The target is a helix-turn-helix transcriptional regulator from Bacteroidota, possibly a single domain of the full protein. Its binding site spans helices, neighboring strands and loops, including the N-terminus.

Target sequence: MSAQLGNLEETILLLILILKDDDAYGVSIADAYLEKMNKTISIPAVHTVLKRLEDKGLVKSVLGDASPVRGGKRKRIYTVSKLGLSALNESKESRMMLWNMVPATSILK

The binder is a 123-residue nanobody, starting from this sequence: QVQLQESGGGLVQAGSSLRLACAATGSTSGIVSIGWYRQAPGKQRGMVAIIGRGGATYYADSVKGRFTISRDNAKNTVYLQMNSLKPEDTATYYCHAESSEPRGRRGSFPDYWGQGTQVTVSS

The predicted pose of the binder on its target:
Amino acid sequence: MSAQLGNLEETILLLILILKDDDAYGVSIADAYLEKMNKTISIPAVHTVLKRLEDKGLVKSVLGDASPVRGGKRKRIYTVSKLGLSALNESKESRMMLWNMVPATSILK
Amino acid sequence: QVQLQESGGGLVQAGSSLRLACAATGSTSGIVSIGWYRQAPGKQRGMVAIIGRGGATYYADSVKGRFTISRDNAKNTVYLQMNSLKPEDTATYYCHAESSEPRGRRGSFPDYWGQGTQVTVSS
């Protein structure tokens, strides 16, 4: 009965967790995506995924403090919910079960 | 504001079943998941089972195949059916609700907890 995460959904959940004490918002998530995945993602695409995750209850968000760098504008900061953590763990376990079935002779050295 | 009321705990012999219930009342529209956590003496509180608003369920490895979480939307009640109970299942079981609606100016997310119900499994 577990909901299956899309690849980009899983990646963005993980990036929110990797950011940890650094605020996770559209720009910082896009920057982390480039840094960690060596690929670009547009800020609108990040927000599309964040909306889907929020609708599924996998992330939560709040308005952060005003920032002089952003001209006093507040950013919406995301955290992974307990439901989101459970979904990530399920995805990881399912994937690892299949990897463990791969013959050693087929794995990159 | 959400209130959680647990019921169904007790003392049973190993191999028995119990059914816990968690009734949620109040402003429940923002609740995205309800679940059960347990804490044995000297241990940290740990997740047992969680059910999302959309019906997705997740379980701790130690209870998979023995415990089933379910929801009755008409009653705003979540159940934990606990079969094949073992002495190591002995703990205080807490209902937990997670809200996506921030509370206060800084938007801390309220977690709601029940008072706990004791489950004791004798060998």
């Amino acid at each position: 009965m577990s909901a299956q995460l899309g690849n980009l959904e899983e990646t963005i959940l993980l990036l929110i967790l990797i950011l940890k004490d650094d605020d996770a918002y559209g720009v910082s998530i896009a920057d982390a995506y480039l840094e960690k995945m060596n690929k670009t993602i547009s800020i609108p695409a990040v927000h599309t995924v964040l909306k889907r995750l929020e609708d599924k209850g996998l992330v939560k968000s709040v308005l952060g403090d005003a920032s002089p760098v952003r001209g006093g504008k507040r950013k919406r900061i995301y955290t992974v919910s307990k439901l989101g953590l459970s979904a990530l763990n399920e995805s990881k376990e399912s994937r690892m079960m299949l990897w463990n079935m791969v013959p050693a002779t087929s794995i990159l050295k | 504001q959400v209130q959680l009321q647990e019921s169904g705990g007790g003392l049973v012999q190993a191999g028995s079943s119990l059914r816990l219930a968690c009734a949620a009342t109040g402003s429940t529209s923002g609740i995205v998941s309800i679940g059960w956590y347990r804490q044995a003496p000297g241990k940290q509180r740990g997740m047992v089972a969680i059910i999302g608003r959309g019906g997705a369920t997740y379980y701790a490895d130690s209870v998979k195949g023995r415990f089933t979480i379910s929801r009755d939307n008409a009653k705003n009640t979540v159940y934990l059916q606990m079969n094949s109970l073992k002495p190591e299942d002995t703990a205080t079981y807490y209902c937990h609700a997670e809200s996506s609606e921030p509370r206060g100016r800084r938007g801390s997310f309220p977690d709601y907890w029940g008072q706990g119900t004791q489950v004791t499994v004798s060998s």

Residues are numbered sequentially along each chain, not by an antibody scheme, and substitutions are always in the binder. All structures and binding effects here are computed, not observed in experiments.

The first mutant combines R53S in CDR2 with E98D in CDR3, and is predicted to perform better than the starting design. Position 53 has no steady contact either way. The shorter D98 keeps the salt bridge to target K60 and the hydrogen bond to the target K82 backbone, but gives up contact with target S81 and L83. Binder D111 also loses its salt bridge to target K82. These losses do not explain the gain, but both substitutions carry forward.

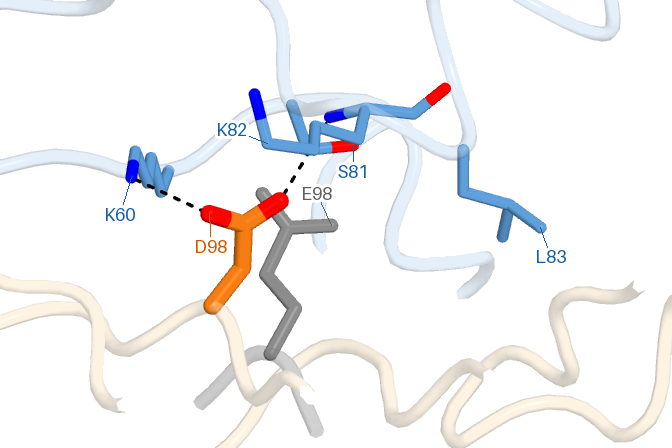
E98D with target K60, S81, K82 and L83; close-ups show old side chains in gray, new ones in orange and target residues in blue. Here and below, any dashes link polar atoms that lie close in one sampled model; a bond that most other predictions lack is treated as absent in the text.

S33A in CDR1 with A56S in CDR2 is expected to leave the binder less able to bind. S33 rests against target L83, which the smaller alanine only grazes. Position 56 stays at the fringe of the target's N-terminus, where the new hydroxyl finds no hydrogen bond. The pair is dropped.

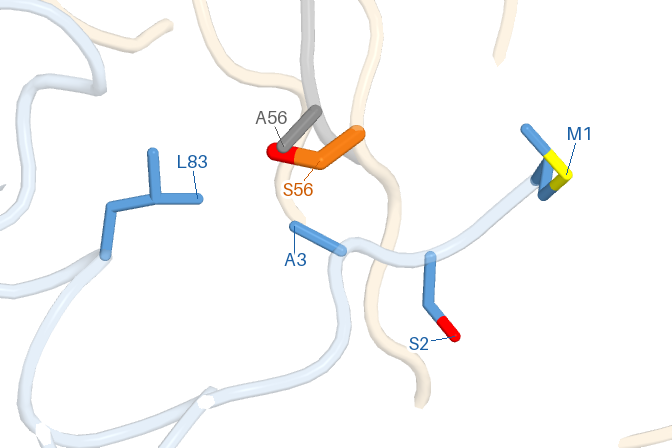
A56S with target M1, S2, A3 and L83.

Consider Y58W in CDR2 with H96Y, P102R and F109L in CDR3, which greatly worsen predicted binding. The mutant has no reliable placement on the target. Previously, Y58 lay against target S2, L83, S86, A87 and E90, H96 against target K82, and F109 along target K60 to V62. Larger rings at 58 and 96 may crowd the interface, though no substitution can be singled out.

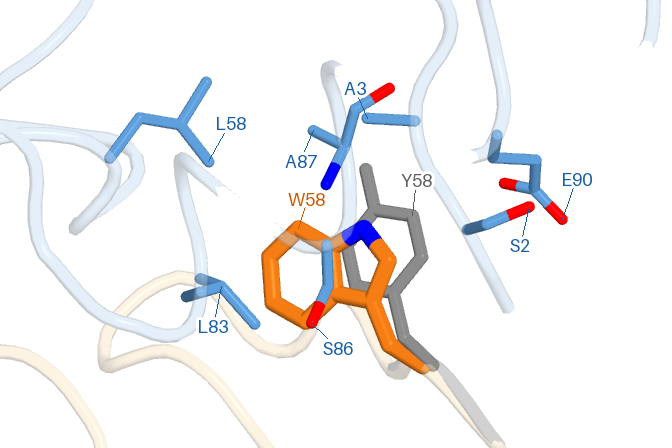
Y58W overlaid on the earlier pose, with target S2, A3, L58, L83, S86, A87 and E90.

The mutant with S33A, A56S and CDR3's E101T is predicted to perform on par with the best design so far, and is not kept. This time A33 stays against target L83, while binder F109 loses target V62. Position 101 makes no steady contact before or after, so the contacts do not say why adding E101T offsets the pair's earlier cost.

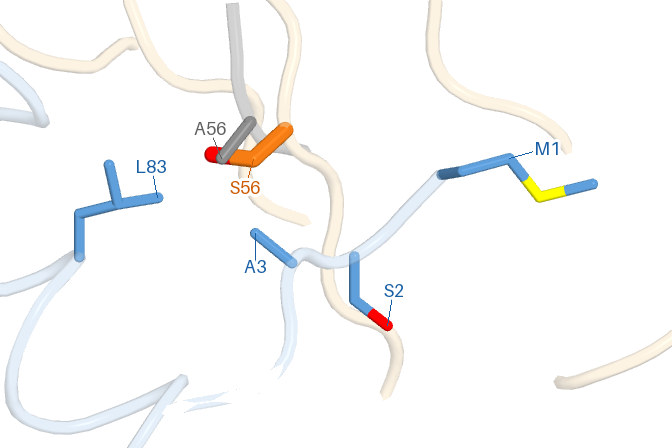
A56S beside target M1, S2, A3 and L83.

D98E, G104T, R106N and F109H, all in CDR3, are expected to weaken binding. E98 regains its hydrogen bond to the target L83 backbone, and binder D111 forms salt bridges with target K60 and K82. However, N106 cannot keep arginine's salt bridge to target D23, and the more polar H109 trades packing on target V62 for a hydrogen bond to the target S61 backbone. Added polar contacts do not guarantee a gain, and the mutant is set aside.

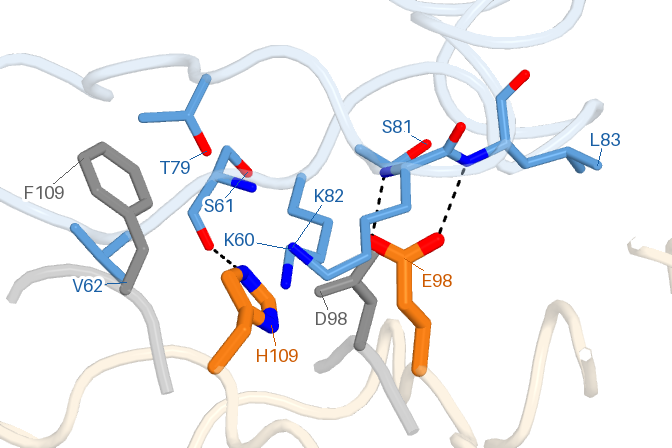
D98E and F109H with target K60 to V62, T79 and S81 to L83.

Now take S33F with H96Q, which sharply worsen modelled binding and leave no dependable pose. Phenylalanine may be too large for serine's place against target L83, and glutamine removes the ring that lay against target K82. Either could be responsible.

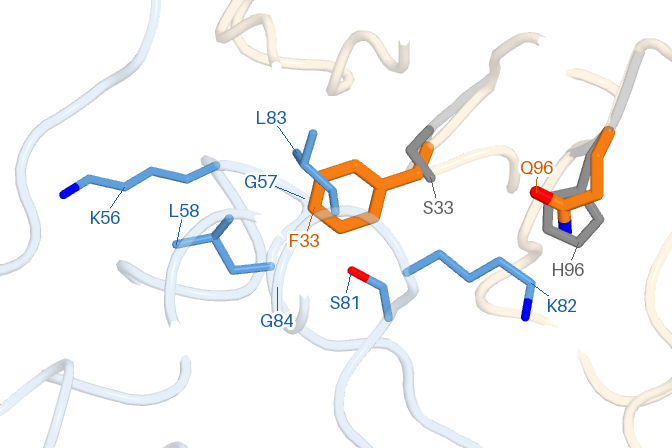
S33F and H96Q overlaid on the earlier pose, with target K56 to L58 and S81 to G84.

A mutant carrying V32G in CDR1, G52R in CDR2, and P102G and F109L in CDR3 is predicted to perform far worse than the best design so far. Its position on the target is uncertain. Arginine adds bulk where G52 skimmed target L83, the new glycines may loosen their loops, and leucine removes the ring beside target V62.

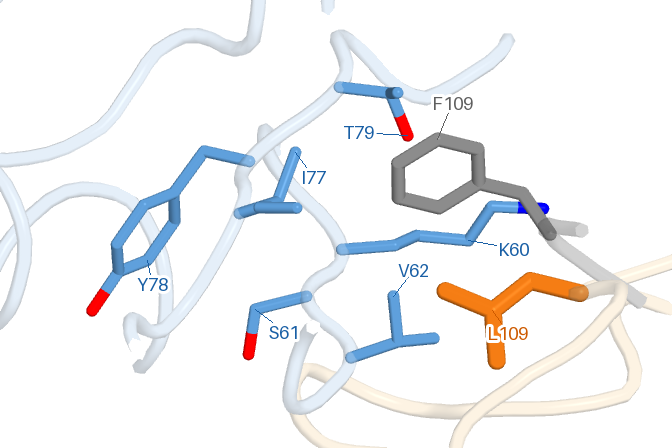
F109L with target K60 to V62 and I77 to T79.

T57G and Y58I in CDR2, together with F109L, are expected to leave the binder better able to bind. G57 loses threonine's hydrogen bonds to target M1, and L109 holds target K60 and V62 but not S61. I58 gives up tyrosine's hydrogen bond to the target A3 backbone, yet packs against target A3, L83, S86, A87 and E90, a partly nonpolar patch that plausibly suits a compact hydrophobic side chain.

Elsewhere, binder S53 and G54 gain hydrogen bonds to the target D55 backbone, binder S100 gains one to target E54, and binder D61 no longer sits near the like-charged target E93. The gain may come from this wider resettling, and all three substitutions carry forward.

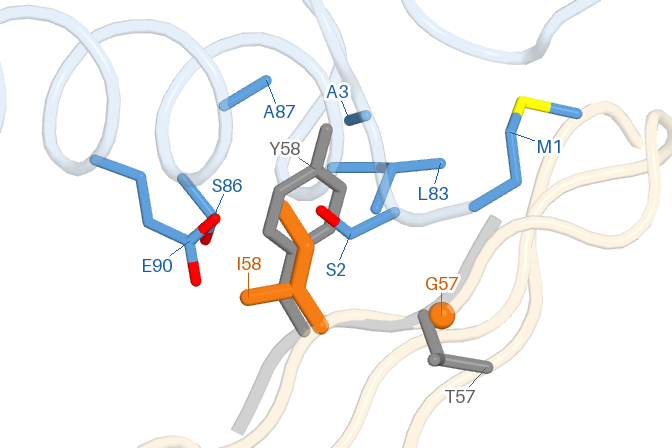
Y58I and T57G with target M1 to A3, L83, S86, A87 and E90.

Consider E101T with the reversion L109F, which greatly worsen predicted binding. No trustworthy pose emerges. E101 now has a backbone hydrogen bond with target S61 to lose, and a branched threonine might disturb it. Both substitutions were tolerated in an earlier setting, so the cause remains unclear.

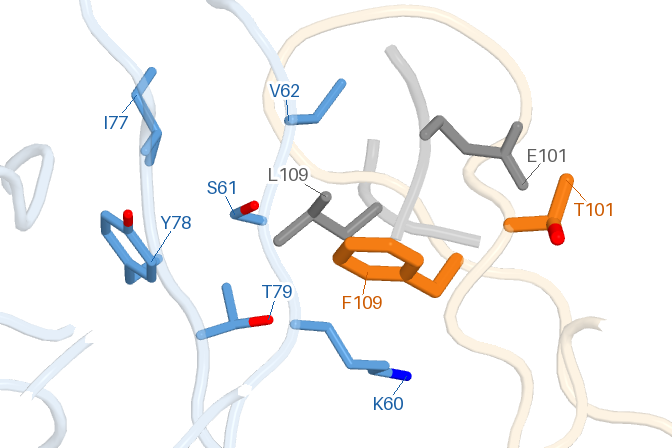
L109F and E101T with target K60 to V62 and I77 to T79.

The CDR3 mutant E101D with D111I is predicted to perform far worse than the best design so far, and cannot be placed with confidence. Aspartate shortens the residue whose backbone pairs with target S61. Isoleucine removes a negative charge near target K60 and K82, which may matter even though D111 hardly contacts them.

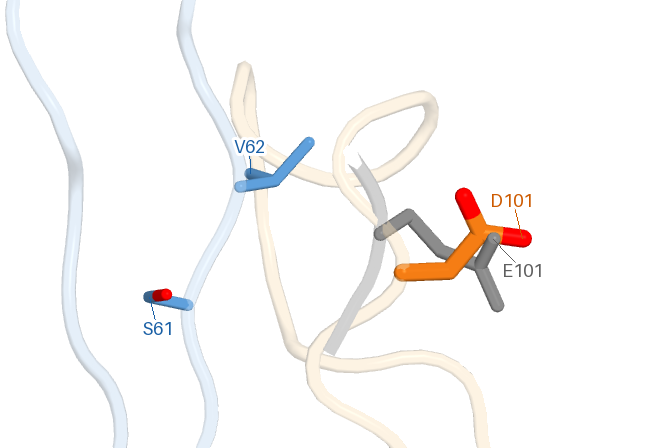
E101D overlaid on the earlier pose, with target S61 and V62.

H96W with D111A is expected to leave the binder much less able to bind, without a settled pose. Tryptophan may not fit where histidine meets target K82, and alanine again removes the acid near the target's lysines.

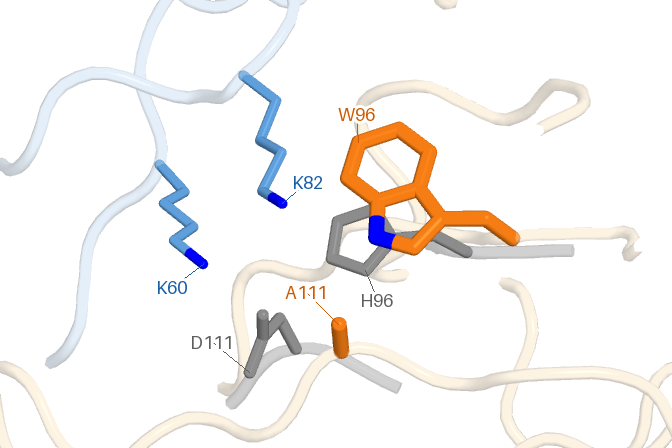
H96W and D111A with target K60 and K82.

Next come V32E in CDR1 and R105I and R106Q in CDR3, which markedly worsen modelled binding and give no reliable pose. V32E puts a charge where valine sat against target G57. R105 was peripheral, but R106 had a salt bridge with target D23 and lay against target I77, and neutral glutamine cannot supply that charge.

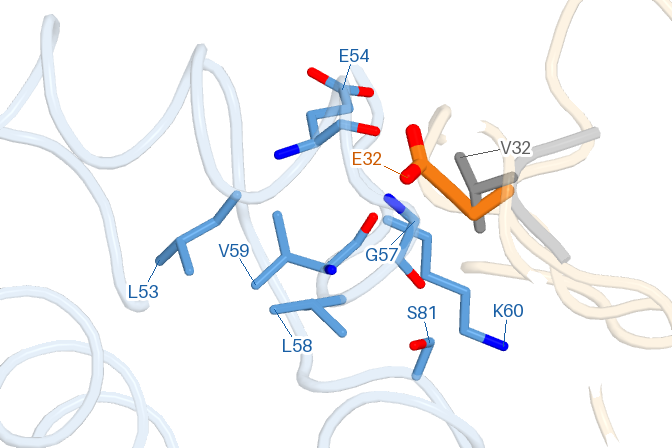
V32E overlaid on the earlier pose, with target L53, E54, G57 to K60 and S81.

The mutant pairing A56T in CDR2 with P110E in CDR3 is predicted to perform far worse than the best design so far. T56 meets target S2 and A3 as alanine did, and E110 only brushes target K60. Despite some new CDR3 packing, the hydrogen bonds from binder G54 to target D55 and from binder S100 to target E54 disappear. Removing proline may reshape the loop, or threonine may shift CDR2.

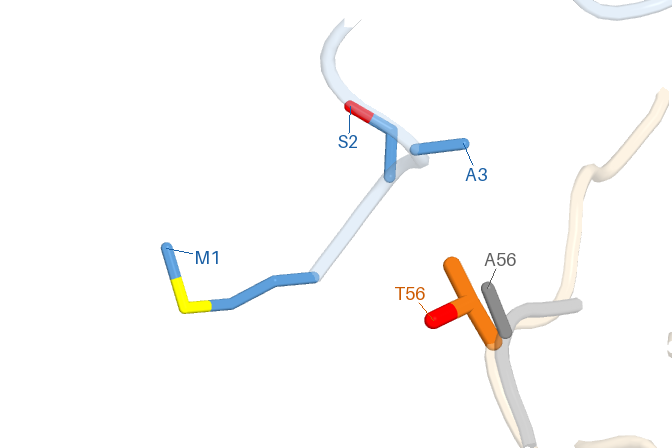
A56T with target M1, S2 and A3.

G57T in CDR2, with S99V, R103Y and L109F in CDR3, is expected to strengthen binding. T57 restores the hydrogen bonds to target M1, while position 99 stays marginal. Y103 removes a positive charge near target R74, probably easing repulsion. F109 now spreads across both target strands, touching K60 to V62 and I77 to T79, a surface that seems to suit a broad, flat ring. Binder E101 also gains packing on target V62. The credit is shared, and all four substitutions carry forward.

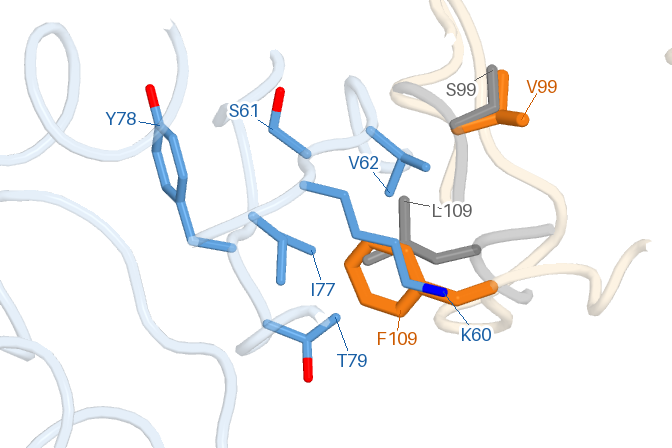
L109F and S99V with target K60 to V62 and I77 to T79.

Consider S53I and G54N in CDR2 with R106F and F109T in CDR3, which worsen predicted binding. Both CDR2 hydrogen bonds to target D55 vanish, though N54 meets target K56, and F106 finds no steady partner. The small T109 hydrogen bonds to target T79 but covers much less of the strands, and binder E101 loses target V62 and R76. A new salt bridge from binder D111 to target K60 apparently does not compensate.

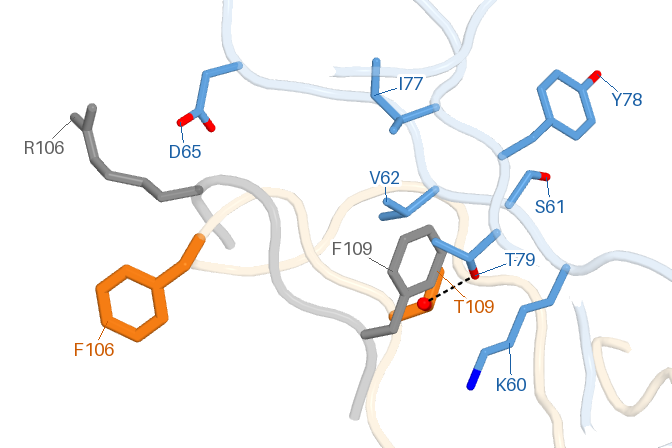
F109T and R106F with target K60 to V62, D65 and I77 to T79.

The mutant with I50V in CDR2 and S100T, R106H and F109M in CDR3 is predicted to perform far worse than the best design so far, with no dependable pose. Valine shortens a side chain lying against target K82 and L83, threonine may crowd serine's hydrogen bonds to target E54 and S61, and methionine replaces the ring on the strands. Even conservative substitutions may add up badly.

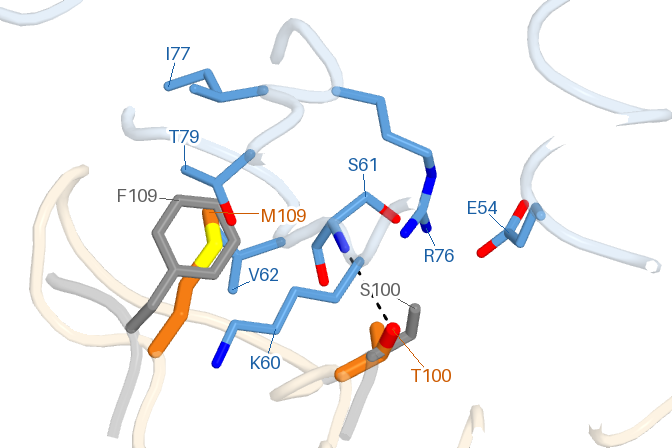
F109M and S100T with target E54, K60 to V62, R76, I77 and T79.

Y103W with S108N, both in CDR3, is expected to leave the binder just as able to bind. Either ring at 103 only grazes target L63 and R74, and position 108 stays at the edge of target V62. These outlying positions seem tolerant, and the pair is not kept.

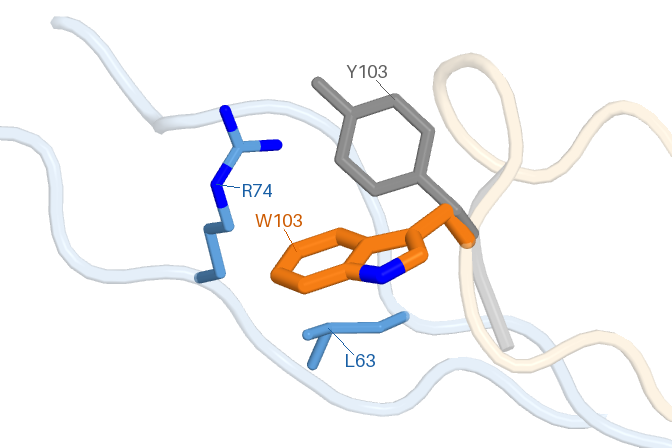
Y103W with target L63 and R74.

Take V32S in CDR1 with D98P and S108T in CDR3, which greatly worsen modelled binding and leave the pose unresolved. Serine replaces the nonpolar side chain against target G57, and position 108 is marginal. Proline cannot keep aspartate's salt bridge to target K60 and also constrains the backbone, making it a plausible but unproven cause.

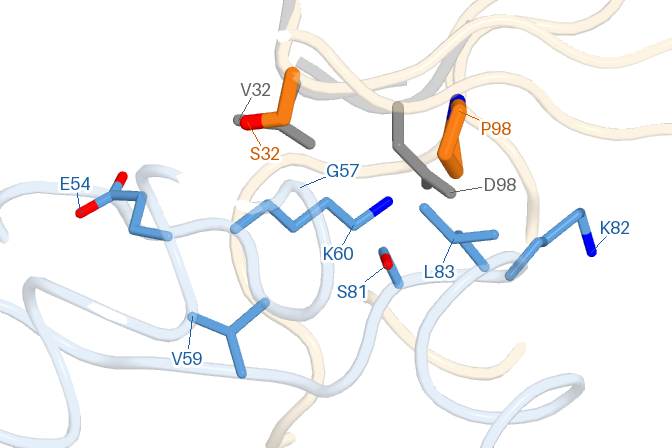
V32S and D98P overlaid on the earlier pose, with target E54, G57, V59, K60 and S81 to L83.

The best design overall differs from the start by R53S, Y58I, E98D, S99V and R103Y. It has a confidently modelled interface and is predicted to bind far better than the starting design.

Final sequence: QVQLQESGGGLVQAGSSLRLACAATGSTSGIVSIGWYRQAPGKQRGMVAIIGSGGATIYADSVKGRFTISRDNAKNTVYLQMNSLKPEDTATYYCHADVSEPYGRRGSFPDYWGQGTQVTVSS

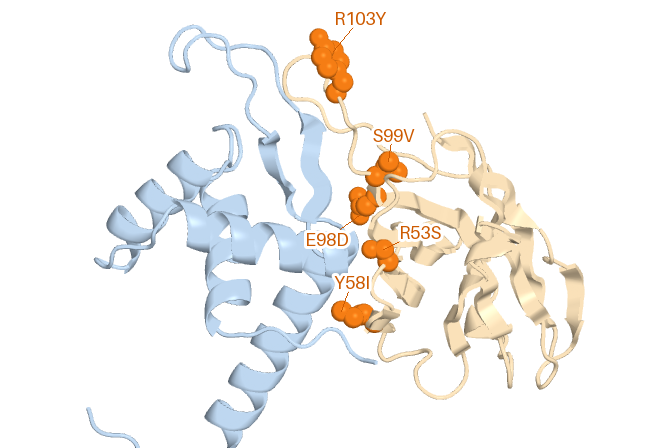
The final complex, with the target in pale blue, the binder in pale orange and side chains that differ from the start as orange spheres.

For this target, the predictions favor nonpolar cover of two surfaces. Binder I58 lies on the helix bearing target L83, S86 and A87, with binder I50 and the small S33 also against L83. Binder F109 spans the target strands around V62 and I77, although leucine serves there in one improved design.

The predictions also favor an acid at binder position 98 for target K60, histidine at 96 against target K82, and valine at 32 against target G57. Binder S53 and G54 hydrogen bond to target D55, S100 to target E54, and E101 to target S61. A neutral aromatic at 103 avoids like charge near target R74.

They argue against bulky residues at binder positions 33 and 96, proline at 98, polar replacements at 109, and loss of the acid at 111. Because every mutant combines substitutions, these preferences are inferences from groups of changes.